The target is a protein from Salibacter annotated as a glyoxalase, possibly just one domain of it. Its binding site is a helical stretch and the neighbouring loops.

Target sequence: MKRDNELMRIRGIESDDSQKDLESFIEMRLRPTIVFQKPILISLIRHYVKERKTNFNAFNQKVQKNIVKEFFQGEKELRKMLIQSVIGLFTINELETYYKYSTRLDTEINDYIKTEIVNNIEQLY

The binder is a nanobody, numbered sequentially along its chain, and it starts as: QVQLVESGGGLVQVGGSLRLSCVVSGSISRNYFVGWYRQAPGKRREMVADIFSDGDTDYAGSVKGRFTISRDNAKKTSYLQMNNVKPEDTGVYYCRLYYLGDYWGQGTQVTVSS

Predicted structure:
């Protein structure tokens, strides 16, 4: 309870019933959490890419974007790491909602992060 | 082992067309990227075209609009269609597989004559 109240406060989420349907949960709980976690997510992705493509920065941006797209499609370990980093900030009730809709919410998390990185590839430098 | 074999090089007249092929042999996942590179005598090897695992492409400015890269994943083959060739297109053309490893072919000579 104390942890959950603090997690809502630091994410800027007020107590409400936004968990009543999936789309409300995505907009009012999931996306604010991803935005809050963004610096950590960027750091995790940068490290992951650097360890696997040590010459990443030498490629042009078109190639860099496609490397990132391929990581998100083909690297299950990366997708799991990013999902866990996001949902680790959930309250217990939010986590229960996550497990109910996890297939859709995993897609939402990974697609949001992938799009942000691809559109701002320099964040990985 | 993964091996790349280029073919289709040869002599072509200025303004003509030539199609290069790169056949991939060996056991490799289909999520590799294919690049075509060329090297003229006394010059560094330069990128010509890339095709990515989802079919997205990129071209060097000097060949854009004249060359087309494609791939047939079922045949494990990439193609470089070279149209309206110019004398400066003369060189050895290499295919490269990258993302999953980094593999180069032996190269095929293209000579553009007037």
């Amino acid at each position: 309870m104390k942890r959950d109240n603090e997690l809502m406060r630091i994410r800027g989420i007020e107590s409400d019933d936004s968990q009543k349907d999936l789309e409300s949960f995505i907009e009012m709980r999931l996306r604010p959490t991803i935005v809050f976690q963004k610096p950590i997510l960027i750091s995790l992705i940068r490290h992951y890419v650097k360890e696997r493509k040590t010459n990443f920065n030498a490629f042009n941006q078109k190639v860099q974007k496609n490397i990132v797209k391929e990581f998100f499609q083909g690297e299950k370990e990366l997708r799991k790491m990013l999902i866990q980093s996001v949902i680790g900030l959930f309250t217990i009730n939010e986590l229960e909602t996550y497990y109910k809709y996890s297939t859709r919410l995993d897609t939402e998390i990974n697609d949001y992060i992938k799009t942000e990185i691809v559109n701002n590839i320099e964040q990985l430098y | 082992q993964v091996q790349l074999v280029e073919s289709g090089g040869g002599l072509v007249q200025v303004g003509g067309s030539l199609r290069l092929s790169c056949v991939v042999s060996g056991s490799i996942s289909r999520n590799y990227f294919v690049g075509w590179y060329r090297q003229a005598p006394g010059k560094r090897r330069e990128m010509v075209a890339d095709i990515f695992s989802d079919g997205d492409t990129d071209y060097a400015g000097s060949v854009k609009g004249r060359f087309t890269i494609s791939r047939d994943n079922a045949k494990k083959t990439s193609y470089l269609q070279m149209n309206n060739v110019k004398p400066e297109d003369t060189g050895v053309y290499y295919c490269r597989l990258y993302y999953l490893g980094d593999y180069w072919g032996q190269g095929t000579q293209v000579t553009v004559s007037s």

Nothing here was measured: the structures are predictions, and every binding outcome is inferred from them.

In the starting model, CDR1 meets the helix through Asn31 and Phe33. In CDR2, Phe52 lies against the target's Lys62, Val63 and Asn66, Ser53 hydrogen-bonds to its Glu70, and residues 56 to 58 gather around its Lys62. In CDR3, Tyr98 and Tyr99 reach the target's Phe59 and Lys53, respectively. This design is the current lead until a mutant outranks it.

The mutation p.Phe33Asn makes predicted binding much weaker. The original ring rests on the target's Asn66, Ile67 and Glu70, and without it the model cannot place the binder reliably. A short amide probably covers too little of this surface.

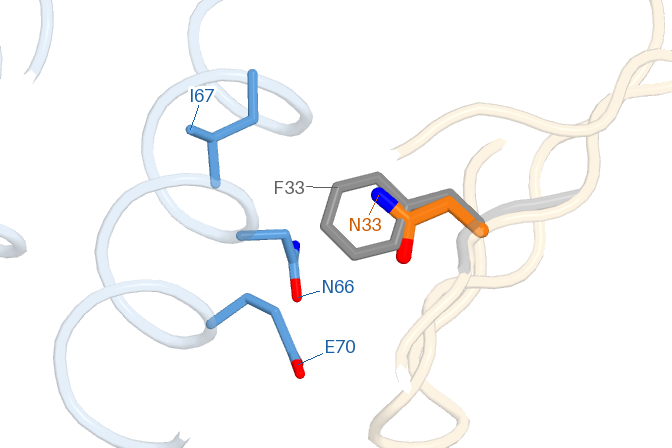
p.Phe33Asn laid onto the earlier pose, with the old side chain gray, the new one orange, and target Asn66, Ile67 and Glu70 blue. These views use one predicted model apiece and draw its polar contacts as dashes; the discussion ignores those that don't recur across predictions.

Relative to the current lead, p.Phe33Asp seems to disfavor complex formation strongly in the model. No dependable pose emerges. Besides losing the ring, this mutant would put a negative charge near the target's Glu70, a likely added penalty.

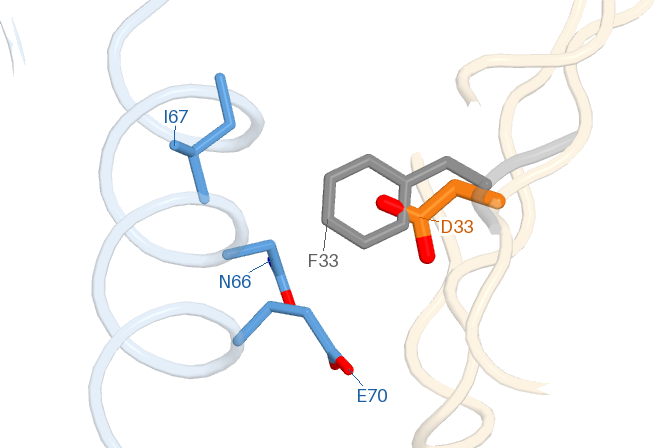
p.Phe33Asp laid onto the earlier pose, beside target Asn66, Ile67 and Glu70.

If the binder undergoes p.Phe33Gln, its complex is expected to form far less readily. Docking is again uncertain. Glutamine is neutral and reaches farther than asparagine, yet apparently cannot replace a flat, nonpolar face against the target's Ile67.

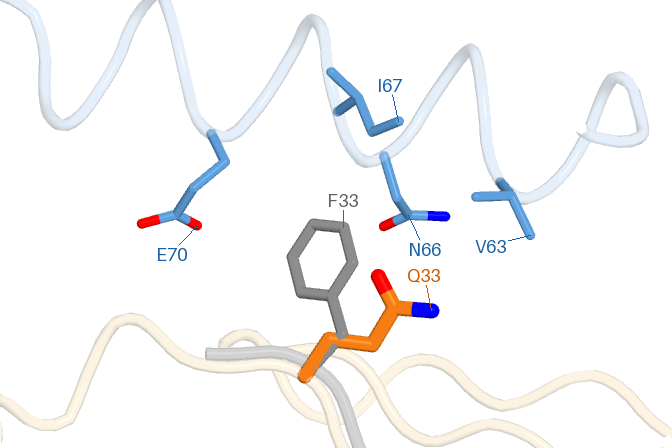
p.Phe33Gln superposed on the earlier pose, near target Val63, Asn66, Ile67 and Glu70.

The pair p.Ser53Thr/p.Tyr99Phe makes predicted binding stronger and becomes the current lead. Thr53 keeps serine's hydrogen bond to the target's Glu70 and, now carrying a methyl group, also packs against it. Phe99 stops packing on the target's Lys53 but keeps the backbone hydrogen bond to it, and still lies against Ile67, Glu70 and Phe71. Binder Leu100 now meets that Phe71 too. Both mutations add nonpolar character, and their contributions cannot be separated.

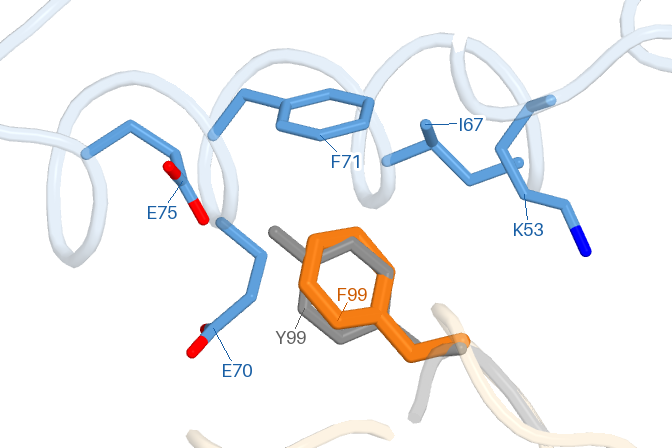
p.Tyr99Phe among target Lys53, Ile67, Glu70, Phe71 and Glu75.

Against this lead, p.Phe33Trp/p.Asp54Arg is predicted to disfavor the complex heavily. The binder has no trustworthy placement. Tryptophan may be too bulky for the space Phe33 fills, while arginine reverses the charge of a residue that only grazes the target's Asn66. Either could be responsible.

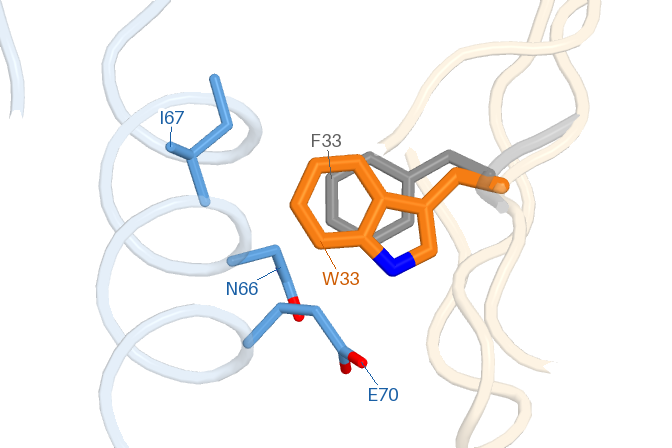
p.Phe33Trp laid onto the earlier pose, facing target Asn66, Ile67 and Glu70.

With p.Asp50Asn/p.Asp56Glu, the modelled complex forms more readily, and both mutations carry forward. Asp56 makes a salt bridge with the target's Lys62. The longer Glu56 instead packs along that lysine, hydrogen-bonds to Asn66 and reaches Lys69 for a salt bridge. Binder residue 50 only brushes the target's Val63 before and after. Extra reach is a plausible explanation, although removing the charge at 50 may also matter.

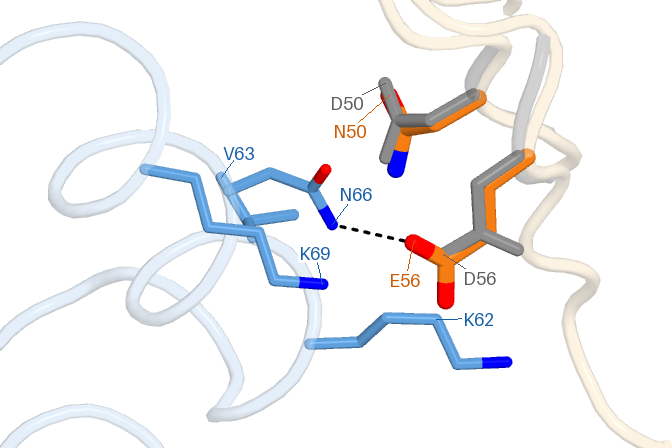
p.Asp50Asn/p.Asp56Glu with target Lys62, Val63, Asn66 and Lys69.

The combination p.Arg96Val/p.Tyr98Ser makes computed binding much weaker. The model settles on no convincing pose. Arg96 has only marginal contact with the target's Asn55 and Phe59, whereas Tyr98 packs on Phe59 and Val63. Losing that ring is the likelier cause, though it is not isolated here.

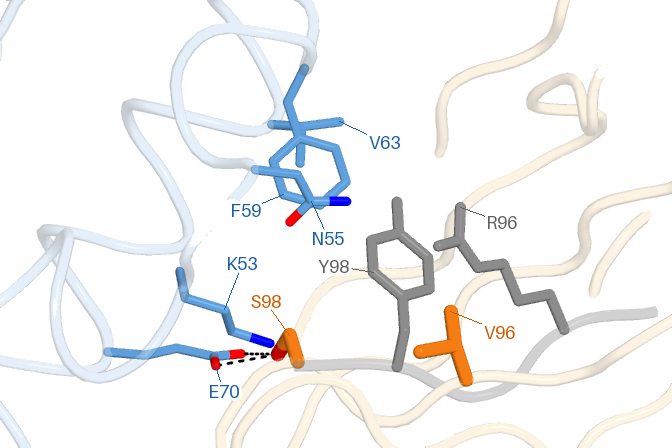
p.Arg96Val/p.Tyr98Ser near target Lys53, Asn55, Phe59 and Val63.

Relative to the current lead, p.Tyr98Arg/p.Phe99Trp seems to disfavor the predicted complex strongly. Its geometry is uncertain. Arginine brings charge to the target's nonpolar Phe59 and Val63, and tryptophan may crowd the space that Phe99 occupies beside the target's Ile67 and Phe71.

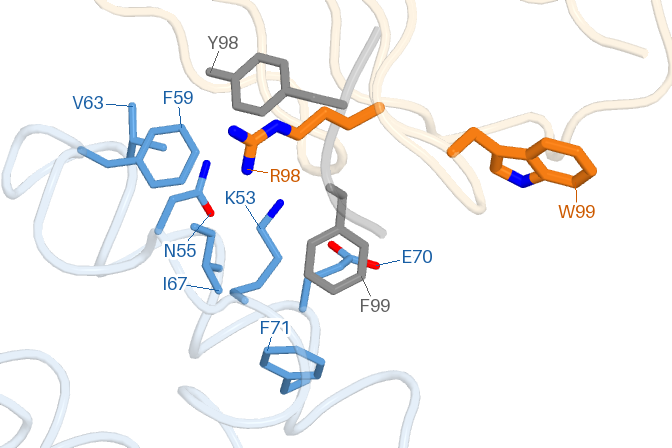
p.Tyr98Arg/p.Phe99Trp laid onto the earlier pose, with target Lys53, Phe59, Val63, Ile67 and Phe71.

If the binder undergoes p.Asn31His, the complex is expected to form far less readily. Asn31 hydrogen-bonds to the target's Glu70, while histidine merely skims Glu70 and Gln73. Binder Glu56 loses its bond to the target's Asn66, and Phe99 loses its hold on Ile67 and its backbone bond to Lys53. New backbone bonds from binder Tyr98 and Gly101 to Lys53, and Arg96 packing on Phe59, evidently do not compensate. The small amide may help keep the interface aligned.

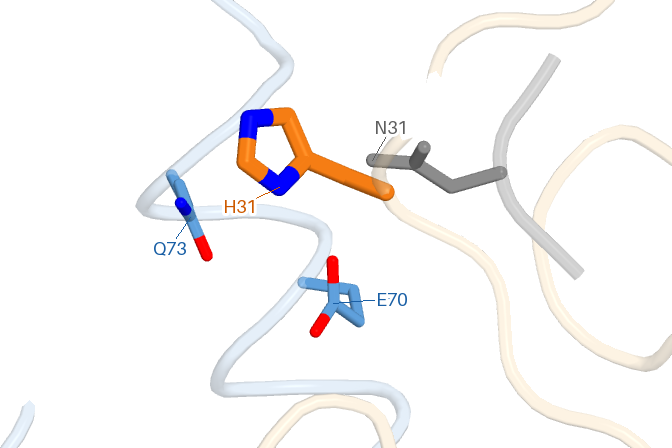
p.Asn31His beside target Glu70 and Gln73.

The pair p.Thr53Asn/p.Asp58Trp makes predicted binding much weaker. No reliable pose remains. Thr53 bonds to and packs on the target's Glu70, while Asp58 hydrogen-bonds to its Asn60 and lies against its Lys62. Asparagine may misplace the first bond, and a bulky indole is a poor stand-in for a carboxylate, but the blame cannot be divided.

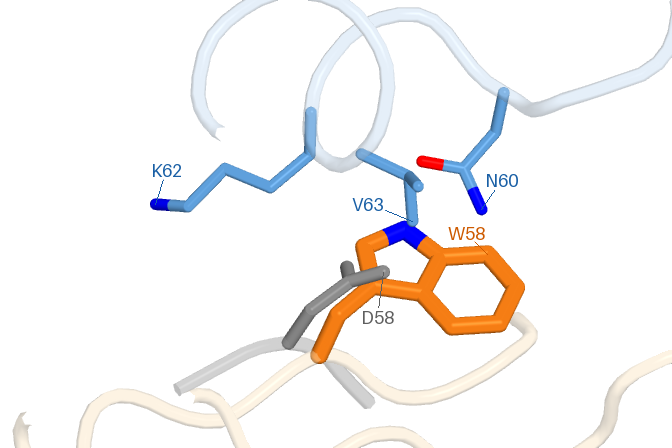
p.Asp58Trp next to target Asn60, Lys62 and Val63.

Compared with the current lead, p.Asn50Gln/p.Tyr98Arg is computed to disfavor the complex sharply. The binder's position is again unresolved. Asn50 hardly reaches the target's Val63, so suspicion falls on the loss of Tyr98 from the target's Phe59 and Val63, though glutamine is not cleared.

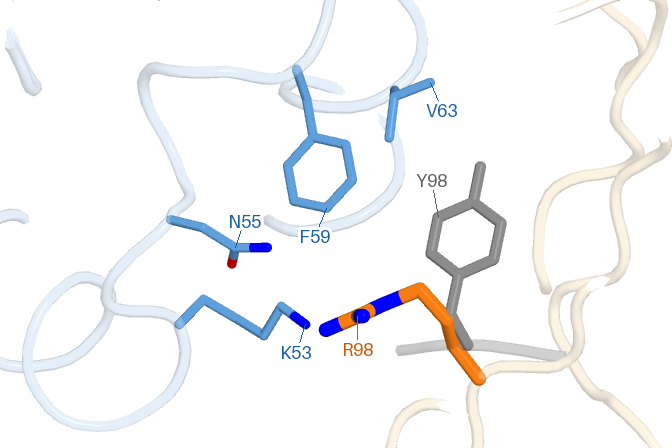
p.Tyr98Arg superposed on the earlier pose, near target Lys53, Asn55, Phe59 and Val63.

With p.Arg96Tyr/p.Phe99His, the modelled complex forms less readily. The binder shifts, and His99 keeps none of phenylalanine's contacts consistently. Tyr96 packs on the target's Phe59, which arginine only grazed. Binder Tyr37 joins it there, Phe33 gains the target's Val63, and Asp58 forms a salt bridge with Lys62. However, Thr53 stops packing on the target's Glu70, and Glu56 stops packing on Lys62 and bonding to Asn66. The new contacts apparently fail to repay these losses.

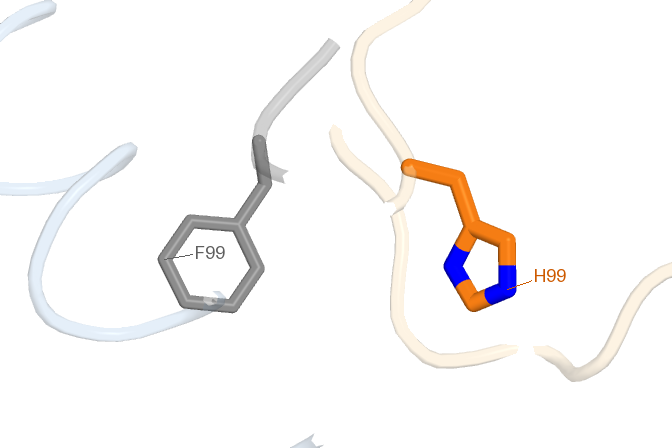
p.Phe99His with the old binder laid onto the new pose, where no target residue is close enough to be drawn.

The mutation p.Leu100Tyr makes predicted binding stronger, and this mutant becomes the current lead. Leucine packs on the target's Phe71, whereas tyrosine lies against its Glu75 and hydrogen-bonds to it. Binder Phe99 also regains packing on the target's Lys53. A ring tipped with a hydroxyl seems well suited to this acidic edge of the site.

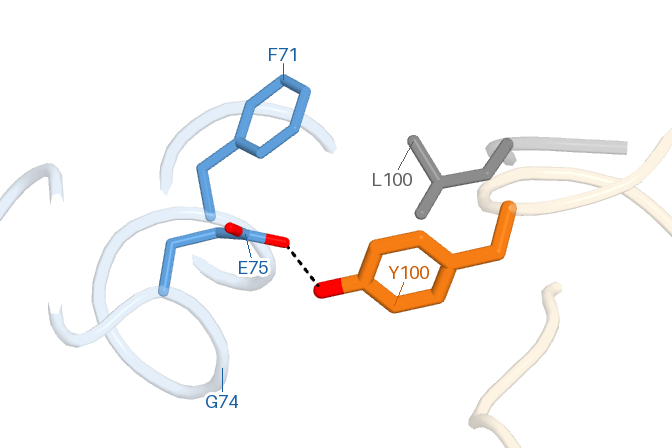
p.Leu100Tyr with target Phe71, Gly74 and Glu75.

Relative to the current lead, p.Tyr100Met seems to disfavor complex formation in the model. Methionine finds no lasting contact, and the salt bridge from binder Arg30 to the target's Glu75 disappears too. Like leucine, methionine has no side-chain hydrogen-bond donor, which suggests that nonpolar bulk alone serves this position less well.

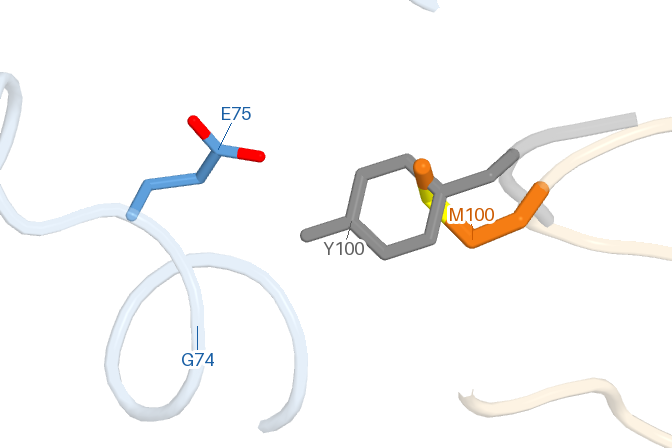
p.Tyr100Met beside target Gly74 and Glu75.

If the binder undergoes p.Glu56Leu/p.Phe99His, its complex is expected to form far less readily. The model offers no credible pose. Leucine cannot reproduce glutamate's bonds to the target's Asn66 and Lys69, and the more polar histidine probably suits the target's Ile67 and Phe71 poorly. Neither mutation is tested alone.

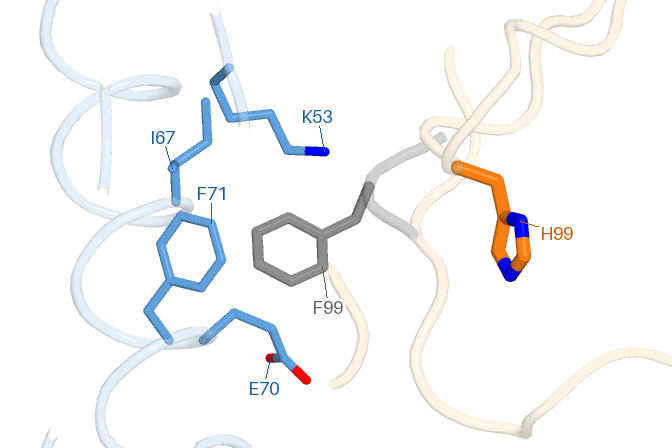
p.Phe99His laid onto the earlier pose, among target Lys53, Ile67, Glu70 and Phe71.

On its own, p.Tyr98Arg makes predicted binding much weaker. With the ring gone from the target's Phe59, the binder cannot be placed reliably. Repulsion from the target's nearby Lys53 may contribute, but serine also fared poorly in a double mutant, so lost packing is the simpler inference. This mutation could by itself account for both earlier pairs containing it.

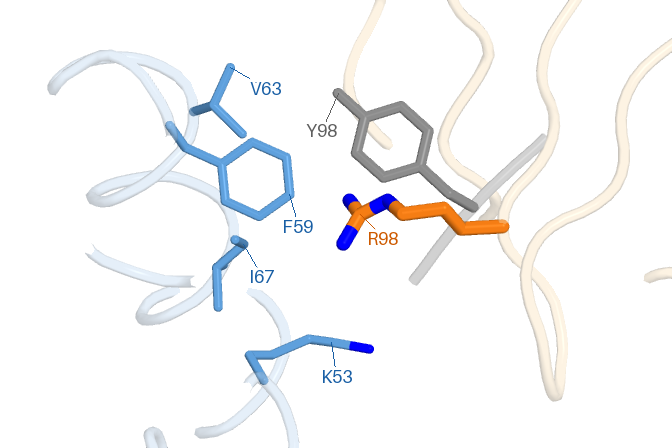
p.Tyr98Arg laid onto the earlier pose, near target Lys53, Phe59, Val63 and Ile67.

The best design overall carries p.Asp50Asn/p.Ser53Thr/p.Asp56Glu/p.Tyr99Phe/p.Leu100Tyr. Its predicted binding is far better than that of the starting nanobody, and its interface is modelled with confidence.

Final sequence: QVQLVESGGGLVQVGGSLRLSCVVSGSISRNYFVGWYRQAPGKRREMVANIFTDGETDYAGSVKGRFTISRDNAKKTSYLQMNNVKPEDTGVYYCRLYFYGDYWGQGTQVTVSS

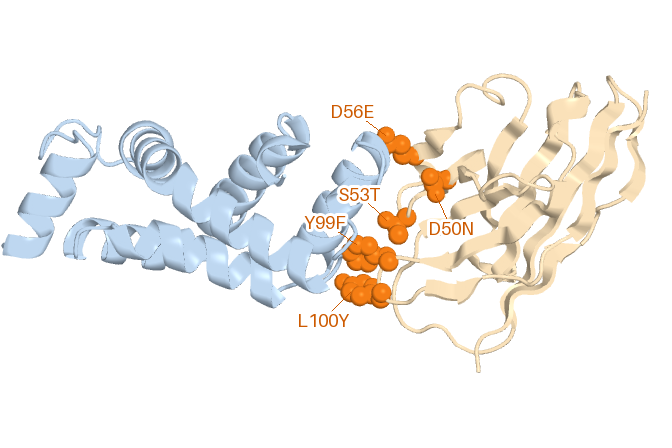
The whole final complex, with the target pale blue, the binder pale orange, and side chains that differ from the start as orange spheres.

For this target, the predictions favor an aromatic core ringed by well-placed polar groups. The core is binder Phe33 and Phe99 over the target's Ile67 and Glu70, Tyr98 on its Phe59, and Phe52, never varied, along its Lys62, Val63 and Asn66. Around it, they favor small hydrogen-bonding side chains, Asn31 and Thr53, toward the target's Glu70. Acidic Glu56 and Asp58 suit the face bearing the target's Lys62, with glutamate long enough to reach Lys69. Tyr100 and Arg30 together engage the target's Glu75.

The predictions argue against small or polar replacements at binder position 33, histidine at 31, arginine at 98, and leucine or methionine in place of Tyr100. Tryptophan at 33, 58 or 99, histidine at 99, serine at 98 and leucine at 56 also look unpromising, though that evidence comes only from double mutants.